# Mutations at the interface of a minibinder with a barstar domain protein

The target is a barstar (barnase inhibitor) domain-containing protein from Mesorhizobium.

Target sequence: MQHRLVRVDCSQINDTADLHDRFAQTFGFPAFYGRNWDAWIDCMSHLDEPGAGLSAIHVEEGGIVVIHLSEAEALKRRRPDLLAALCESAAFVNWRRIEAGAAAILSLSFAA

Starting binder sequence: SPNEEYFFVYQKQNGEWVLLSILDEDGEQIPDDEKEAIVEDWKVEIEAALNSGKLPVVDGVITISLKR

Folding the sequences together gives this model.
Amino acid sequence: MQHRLVRVDCSQINDTADLHDRFAQTFGFPAFYGRNWDAWIDCMSHLDEPGAGLSAIHVEEGGIVVIHLSEAEALKRRRPDLLAALCESAAFVNWRRIEAGAAAILSLSFAA
Amino acid sequence: SPNEEYFFVYQKQNGEWVLLSILDEDGEQIPDDEKEAIVEDWKVEIEAALNSGKLPVVDGVITISLKR
Repeated sequence: MQHRLVRVDCSQINDTADLHDRFAQTFGFPAFYGRNWDAWIDCMSHLDEPGAGLSAIHVEEGGIVVIHLSEAEALKRRRPDLLAALCESAAFVNWRRIEAGAAAILSLSFAA
Repeated sequence: SPNEEYFFVYQKQNGEWVLLSILDEDGEQIPDDEKEAIVEDWKVEIEAALNSGKLPVVDGVITISLKR
């Protein structure tokens, strides 16, 4: 089963807009990306569907995309609400997929 | 290599953490026949991380990043 590592440097993230910019750039979300958590959830839910046109980073069905967050402890100190929202949104992606009979697709990895 | 970094991907199944995969620093998967040796080599660090309660669990999936 193919899994994928995607690195995100949290030092570039100071607010919600930065977070959405970093993920849109890193994952190649489409130009019409709504820059909100609902849009983030939609894009991340379809990383195993390249034909959906919602990202440039993909995995095969059953694969996990590991999002490695560098400087995550610093982000947690300055914006714990933002890191919590990210964790909650990622969990919601997996939960919704499993409820629909699909496999989990995301995991988070924190680095100091 | 002089820098070892691994990502241990676990999923909780029937109350137990089950290793799904190990990724290296380049995101390449460790072959199944090498996983046991790597887990044994990093066993203390893995157990400490799983027991810490500090890692982001995403609906029963967790990744432990470790390096030396």

Every structure and outcome described here is computed, and none is measured in an experiment.

## Strands 1 and 3 against the target's sheet

With S65T, the first candidate is predicted to rank below the starting design, which serves as the template. Ser65, on binder strand 3, hydrogen bonds to the target's Ser109 and to the backbone of Phe110. Threonine keeps the bond to Ser109 but loses the backbone bond, perhaps because its added methyl group restricts where the hydroxyl can point.

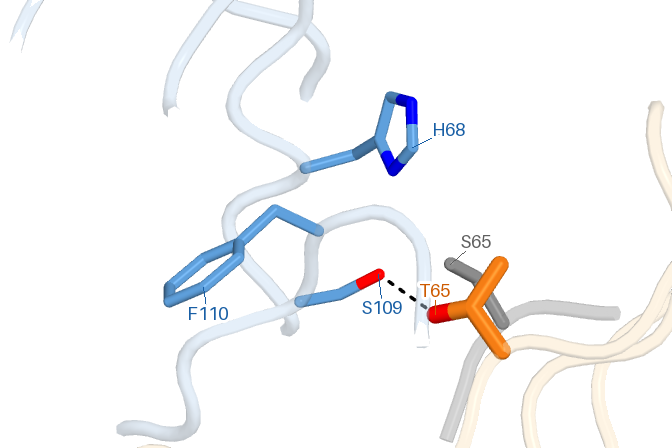
S65T beside target His68, Ser109 and Phe110, with the old side chain gray, the new one orange and target residues blue. Here and below, any dashes link polar atoms that lie close in one sampled model; the text follows the consensus of the predictions, so the two can differ.

Once E5L is introduced, the modelled binder becomes weaker. Glu5, on binder strand 1, forms a salt bridge with the target's Arg7, whereas leucine only grazes that residue. A hydrocarbon side chain cannot complement arginine's positive charge, which probably explains the loss.

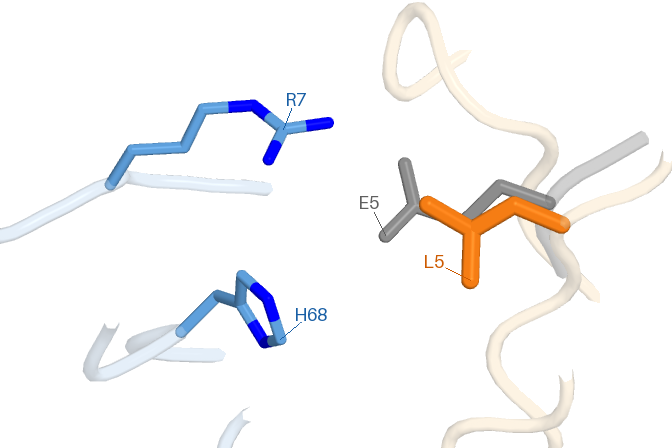
E5L with target Arg7 and His68.

The candidate carrying F7L and T63V is expected to lose a great deal of affinity. In the template, Phe7 on strand 1 rests against target Leu5 and His68, while Thr63 on strand 3 lies against Val66 and Ser109 and hydrogen bonds to Ser107. The mutations remove an aromatic ring and a hydroxyl together. No reliable bound arrangement emerges, so their effects cannot be separated.

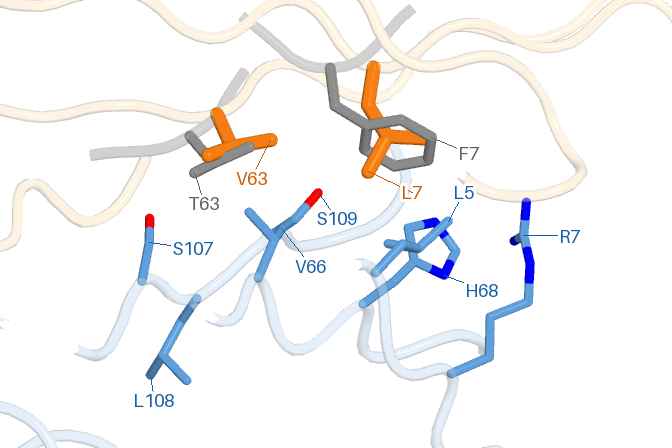
F7L and T63V with target Leu5, Val66, His68, Ser107 and Ser109.

Against the template, the candidate with I62H and S65T is probably the weaker binder. Position 62, on strand 3, only brushes target Ser107 with either side chain. Thr65 again lacks the bond to the target's Phe110 backbone, and binder Val58 and Asp59 lose contacts with target Asn94. Since S65T is unfavorable alone, the result says little about histidine at 62.

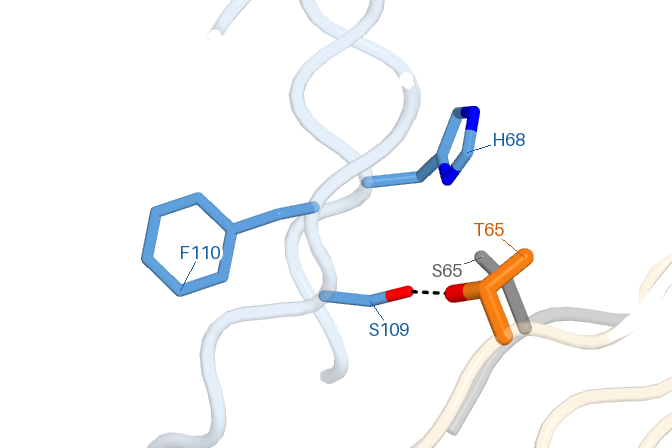
S65T with target His68, Ser109 and Phe110.

## The loops and their neighboring strands

With Q29Y and P56I, both in loops, the binder likely ranks below the template. Gln29 hydrogen bonds to the backbone of target Met1 and His3 and lies along Gln2 and His3, but tyrosine makes only glancing contact with Met1. Ile56 retains proline's contacts with target Leu108 and Phe110 and adds Cys87. The cost could come from either site, including the loss of proline's rigidity.

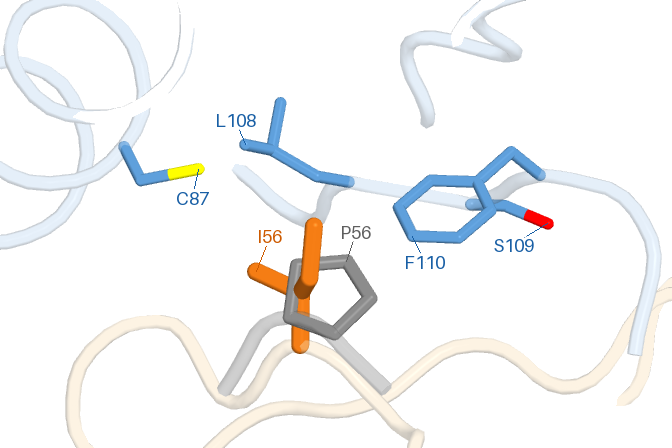
P56I with target Cys87, Leu108 and Phe110.

Once F7D and P56M are introduced, predicted binding weakens. Asp7 hydrogen bonds to target His68 and Ser109 but gives up the ring's packing against Leu5 and His68. Met56 reaches target Cys87 and keeps Phe110 while leaving Leu108. The new contacts apparently do not repay the lost ones, although neither mutation is isolated.

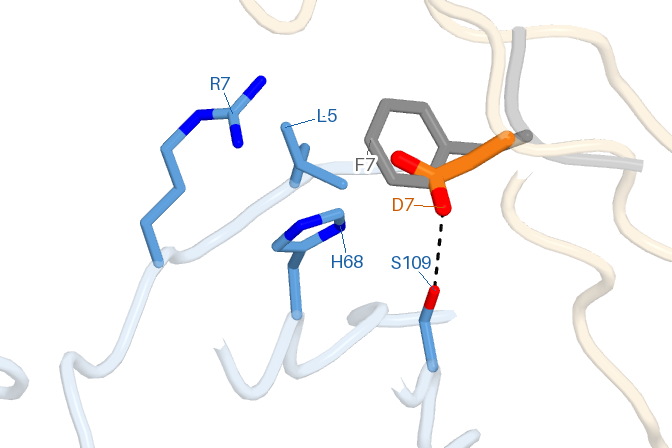
F7D with target Leu5, Arg7, His68 and Ser109.

The Q11E candidate is expected to keep roughly the affinity of the template, and the mutation is not adopted. Gln11, on strand 1, scarcely reaches target Ala104, and glutamate finds no lasting partner. The position seems too peripheral for the added charge to matter.

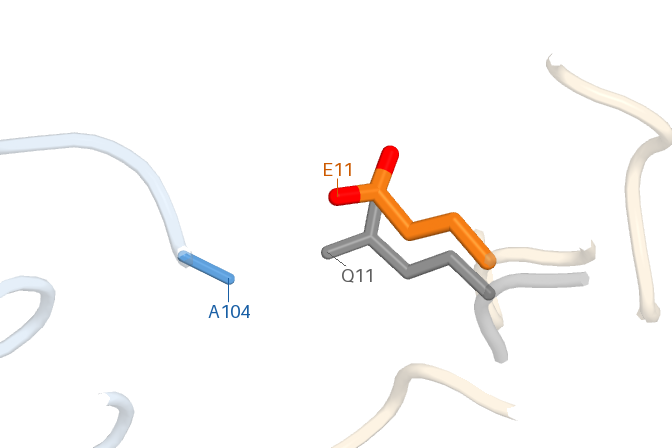
Q11E with target Ala104.

Relative to the template, the candidate with L23Q and I62S is probably a much weaker binder. Leu23, on strand 2, sits against target His3 and Val66, whereas glutamine only skims these and the nearby Arg4 and Leu5. Position 62 remains marginal to target Ser107. Lost nonpolar packing at 23 is a plausible cause, but serine at 62 might also destabilize the binder's own fold.

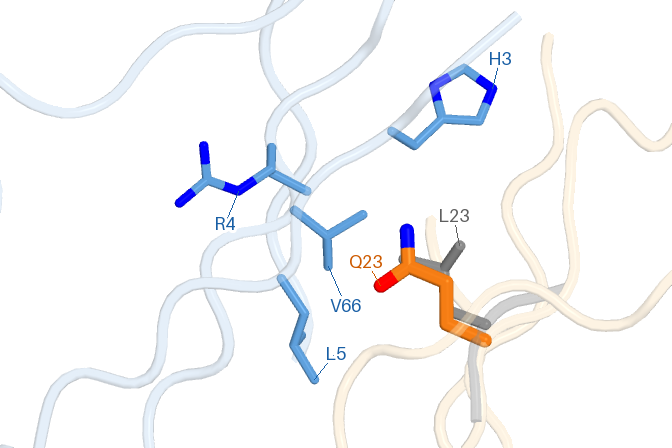
L23Q with target His3, Arg4, Leu5 and Val66.

With Q29Y and S65N, the binder is predicted to rank below the template. Here Tyr29 lies along target Met1, Gln2 and His3 and hydrogen bonds to Gln2 and His3. Asn65 trades serine's bonds to target Ser109 and Phe110 for contact with His68, and binder Leu23 loses target Val66. These losses may outweigh whatever the well-engaged tyrosine supplies.

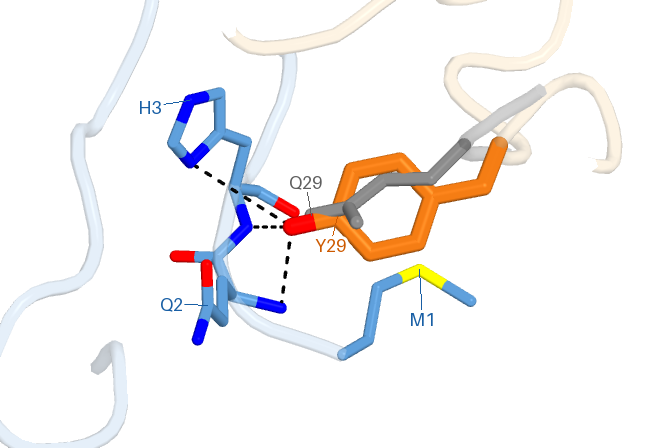
Q29Y with target Met1, Gln2 and His3.

Once E5Q and V9E are introduced on strand 1, the modelled binder becomes far weaker. The complex is too uncertain for new contacts to be assigned. Glutamine removes the charge that pairs with target Arg7, while glutamate puts a charge where Val9 lightly meets target Ile64 and Val66. Either change could be costly, the latter because charged groups are poorly accommodated against nonpolar surfaces.

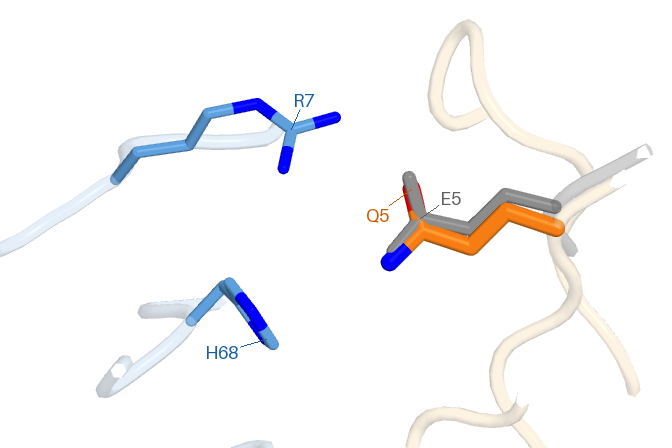
E5Q with target Arg7 and His68.

The candidate carrying Q29N and D59G is expected to gain affinity, and it becomes the template. The shorter Asn29 still lies against target Gln2 and His3 and bonds to the His3 backbone, though no longer to Met1. Asp59 rests on the target helix at Ala91, Asn94 and Trp95, which glycine only skims. Fewer contacts do not explain a gain. Glycine may ease the loop's turn or remove an awkwardly placed charge, but neither mutation can be credited alone.

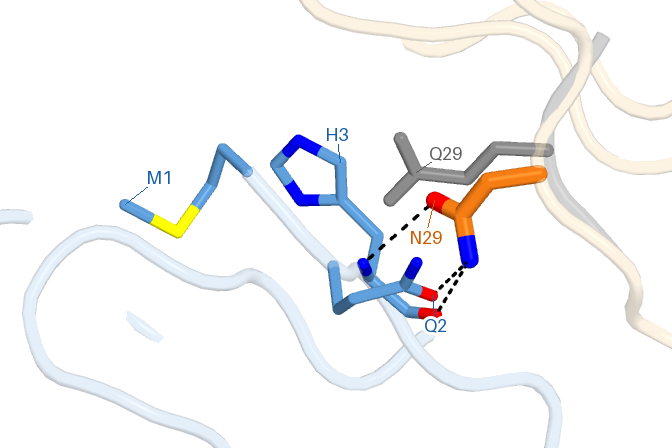
Q29N with target Met1, Gln2 and His3.

## Strand 1 and the target's N-terminal segment

Compared with this template, the F7L candidate is probably the weaker binder. Phe7 now spans target Leu5, His68 and Ser109, but leucine reaches only Leu5. The binder also loses the salt bridge from Glu5 and the hydrogen bonds from Ser65. The broad ring therefore seems to help seat its neighbors as well as supplying its own packing.

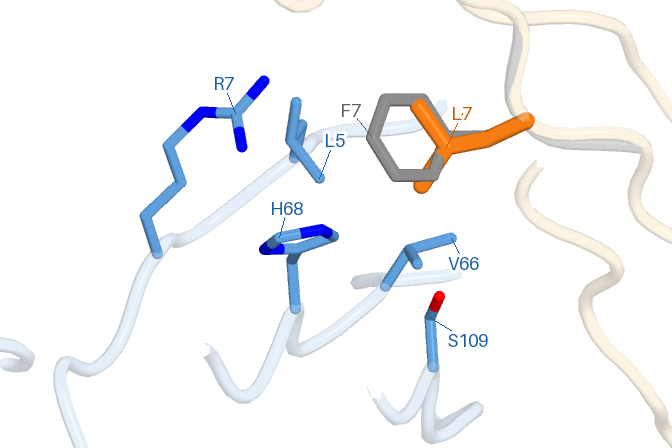
F7L with target Leu5, Arg7, Val66, His68 and Ser109.

With V9I, the binder likely ranks above the template, and the mutation is carried forward. Where valine only grazes target Ile64 and Val66, isoleucine settles against both and reaches His3. Its extra carbon probably fills space over this nonpolar patch. The gain comes even though binder Leu23 loses target Val66 and binder Ser65 loses its hydrogen bonds.

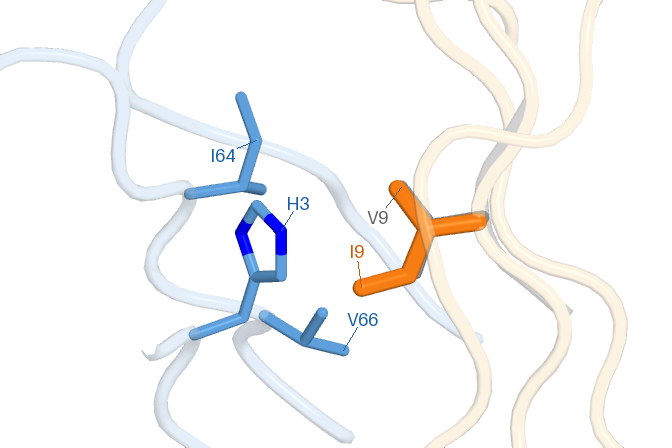
V9I with target His3, Ile64 and Val66.

Once N29Y and P56R are introduced, predicted binding becomes much weaker. Asn29 hydrogen bonds to target Gln2 and the His3 backbone, while tyrosine holds no stable contact. Arg56 touches target Cys87 and Phe110 but leaves Leu108 and brings its positive charge close to Lys76. Repulsion is a reasonable suspect, although its share cannot be separated from that of tyrosine.

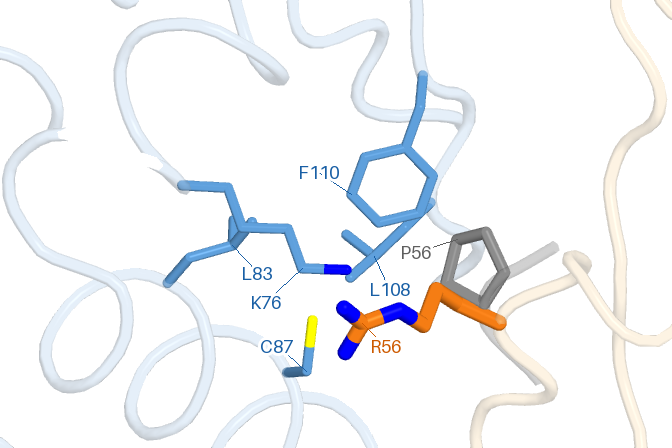
P56R with target Lys76, Leu83, Cys87, Leu108 and Phe110.

The N29S candidate is expected to bind about as well as the template, which keeps Asn29. Serine forfeits asparagine's hydrogen bonds and only brushes target Met1, Gln2 and His3. Those bonds thus appear to contribute little, perhaps because water competes effectively at a chain terminus.

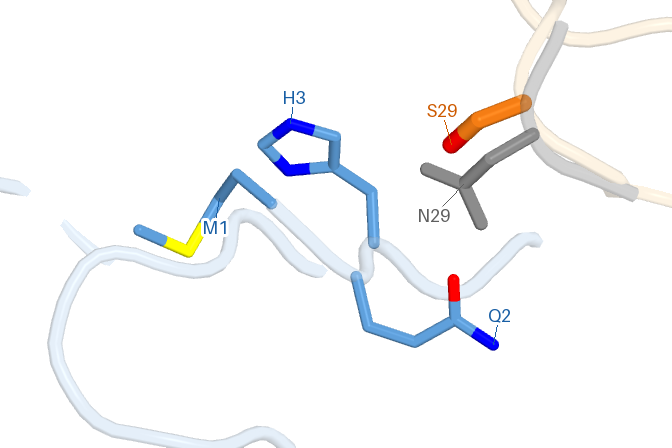
N29S with target Met1, Gln2 and His3.

## Strands 2 and 3 and the binder's helix

Against the template, the candidate with L50F and S65H is probably the stronger binder, and both mutations are carried forward. Position 50, in the binder's helix, has no persistent target contact with either side chain. Ser65 by now only skims target His68, Ser109 and Phe110, so replacing it sacrifices little. Histidine lies against target His68, and binder Phe7 regains target Ser109. Contact between the histidine rings may help, but Phe50 could equally act within the binder's fold.

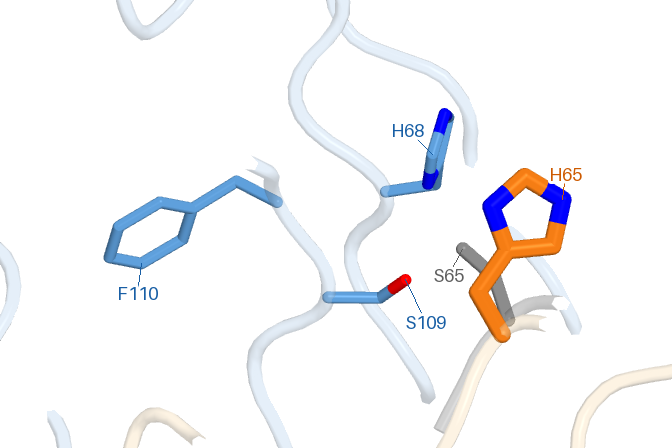
S65H with target His68, Ser109 and Phe110.

With L20I and I62F, the binder likely ranks alongside the template, and neither mutation is kept. On strand 2, isoleucine loosens the contact that Leu20 makes with target Ile64, and binder Ile9 loses that partner too. On strand 3, backbone hydrogen bonds appear from Phe62 to target Ser107 and from Thr63 to target Leu108. Closer strand pairing may offset the poorer packing.

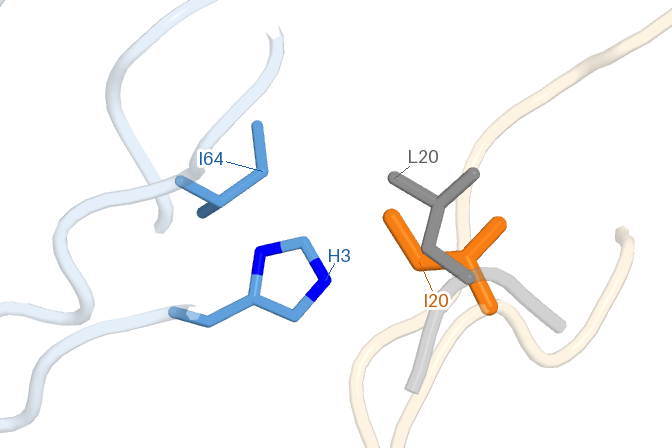
L20I with target His3 and Ile64.

Once I9T and L20V are introduced, the modelled binder is neither clearly tighter nor clearly weaker, and the template stands. Thr9 keeps target Ile64 but leaves His3 and Val66, while Val20 only grazes His3 and Ile64. Binder Leu23 picks up target Arg4 and Val66, which may compensate for the smaller side chains.

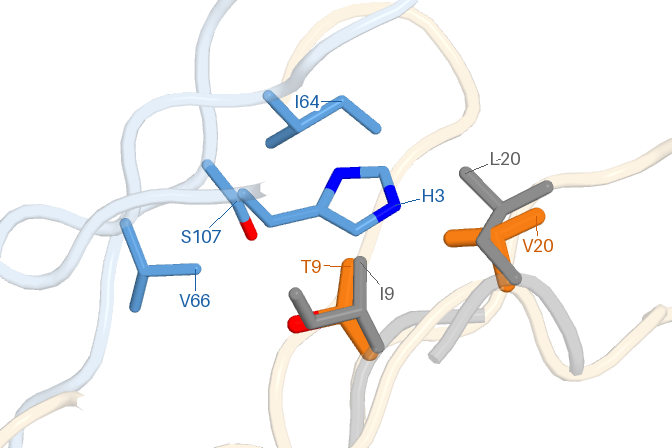
I9T and L20V with target His3, Ile64, Val66 and Ser107.

The T63P candidate is expected to lose much of its affinity and is not adopted. Proline still lies against target Val66 and Ser109 and adds Ser107 and Leu108, but threonine's backbone and side-chain hydrogen bonds to Ser107 disappear. Proline has neither an amide hydrogen nor a hydroxyl and fits poorly in a strand, so the loss probably reflects disrupted pairing with the target.

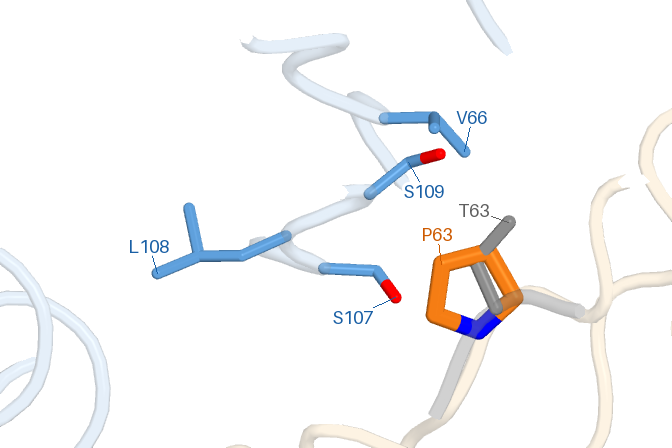
T63P with target Val66, Ser107, Leu108 and Ser109.

## What the target asks of a binder

The best design combines V9I, Q29N, L50F, D59G and S65H. It is predicted to bind far better than the starting design, with a confidently modelled interface.

Final binder sequence: SPNEEYFFIYQKQNGEWVLLSILDEDGENIPDDEKEAIVEDWKVEIEAAFNSGKLPVVGGVITIHLKR

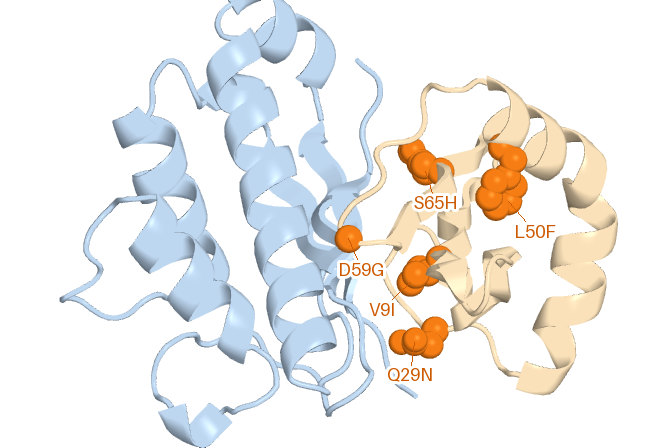
The final complex, with the target pale blue, the binder pale orange and side chains that differ from the start as orange spheres.

The predictions favor a binder that covers the target's sheet with nonpolar side chains and secures it with well-placed polar groups. Binder strand 1 does best with an acid at 5 facing target Arg7, an aromatic ring at 7 over Leu5, His68 and Ser109, and isoleucine at 9 against His3, Ile64 and Val66. Leucines at binder positions 20 and 23 extend this surface, although 20 tolerates similar residues. On strand 3, the favored residues are threonine at 63, hydrogen bonded to target Ser107, and histidine at 65 against target His68, the latter supported only together with Phe50.

In the binder's loops, the predictions favor a small polar residue at 29, proline at 56 beside target Phe110, and glycine at 59, which is seen only with Asn29. Val58 contacts target Ala90, Ala91, Asn94 and Leu108 but is never varied.

The clearest changes to avoid are leucine at binder position 5 or 7, proline at 63 and, while serine's hydrogen bonds are intact, threonine at 65. Paired mutations also argue, less directly, against a charge at 7 or 9, a polar residue at 23, tyrosine at 29, valine at 63 and a positive charge at 56 near the target's Lys76.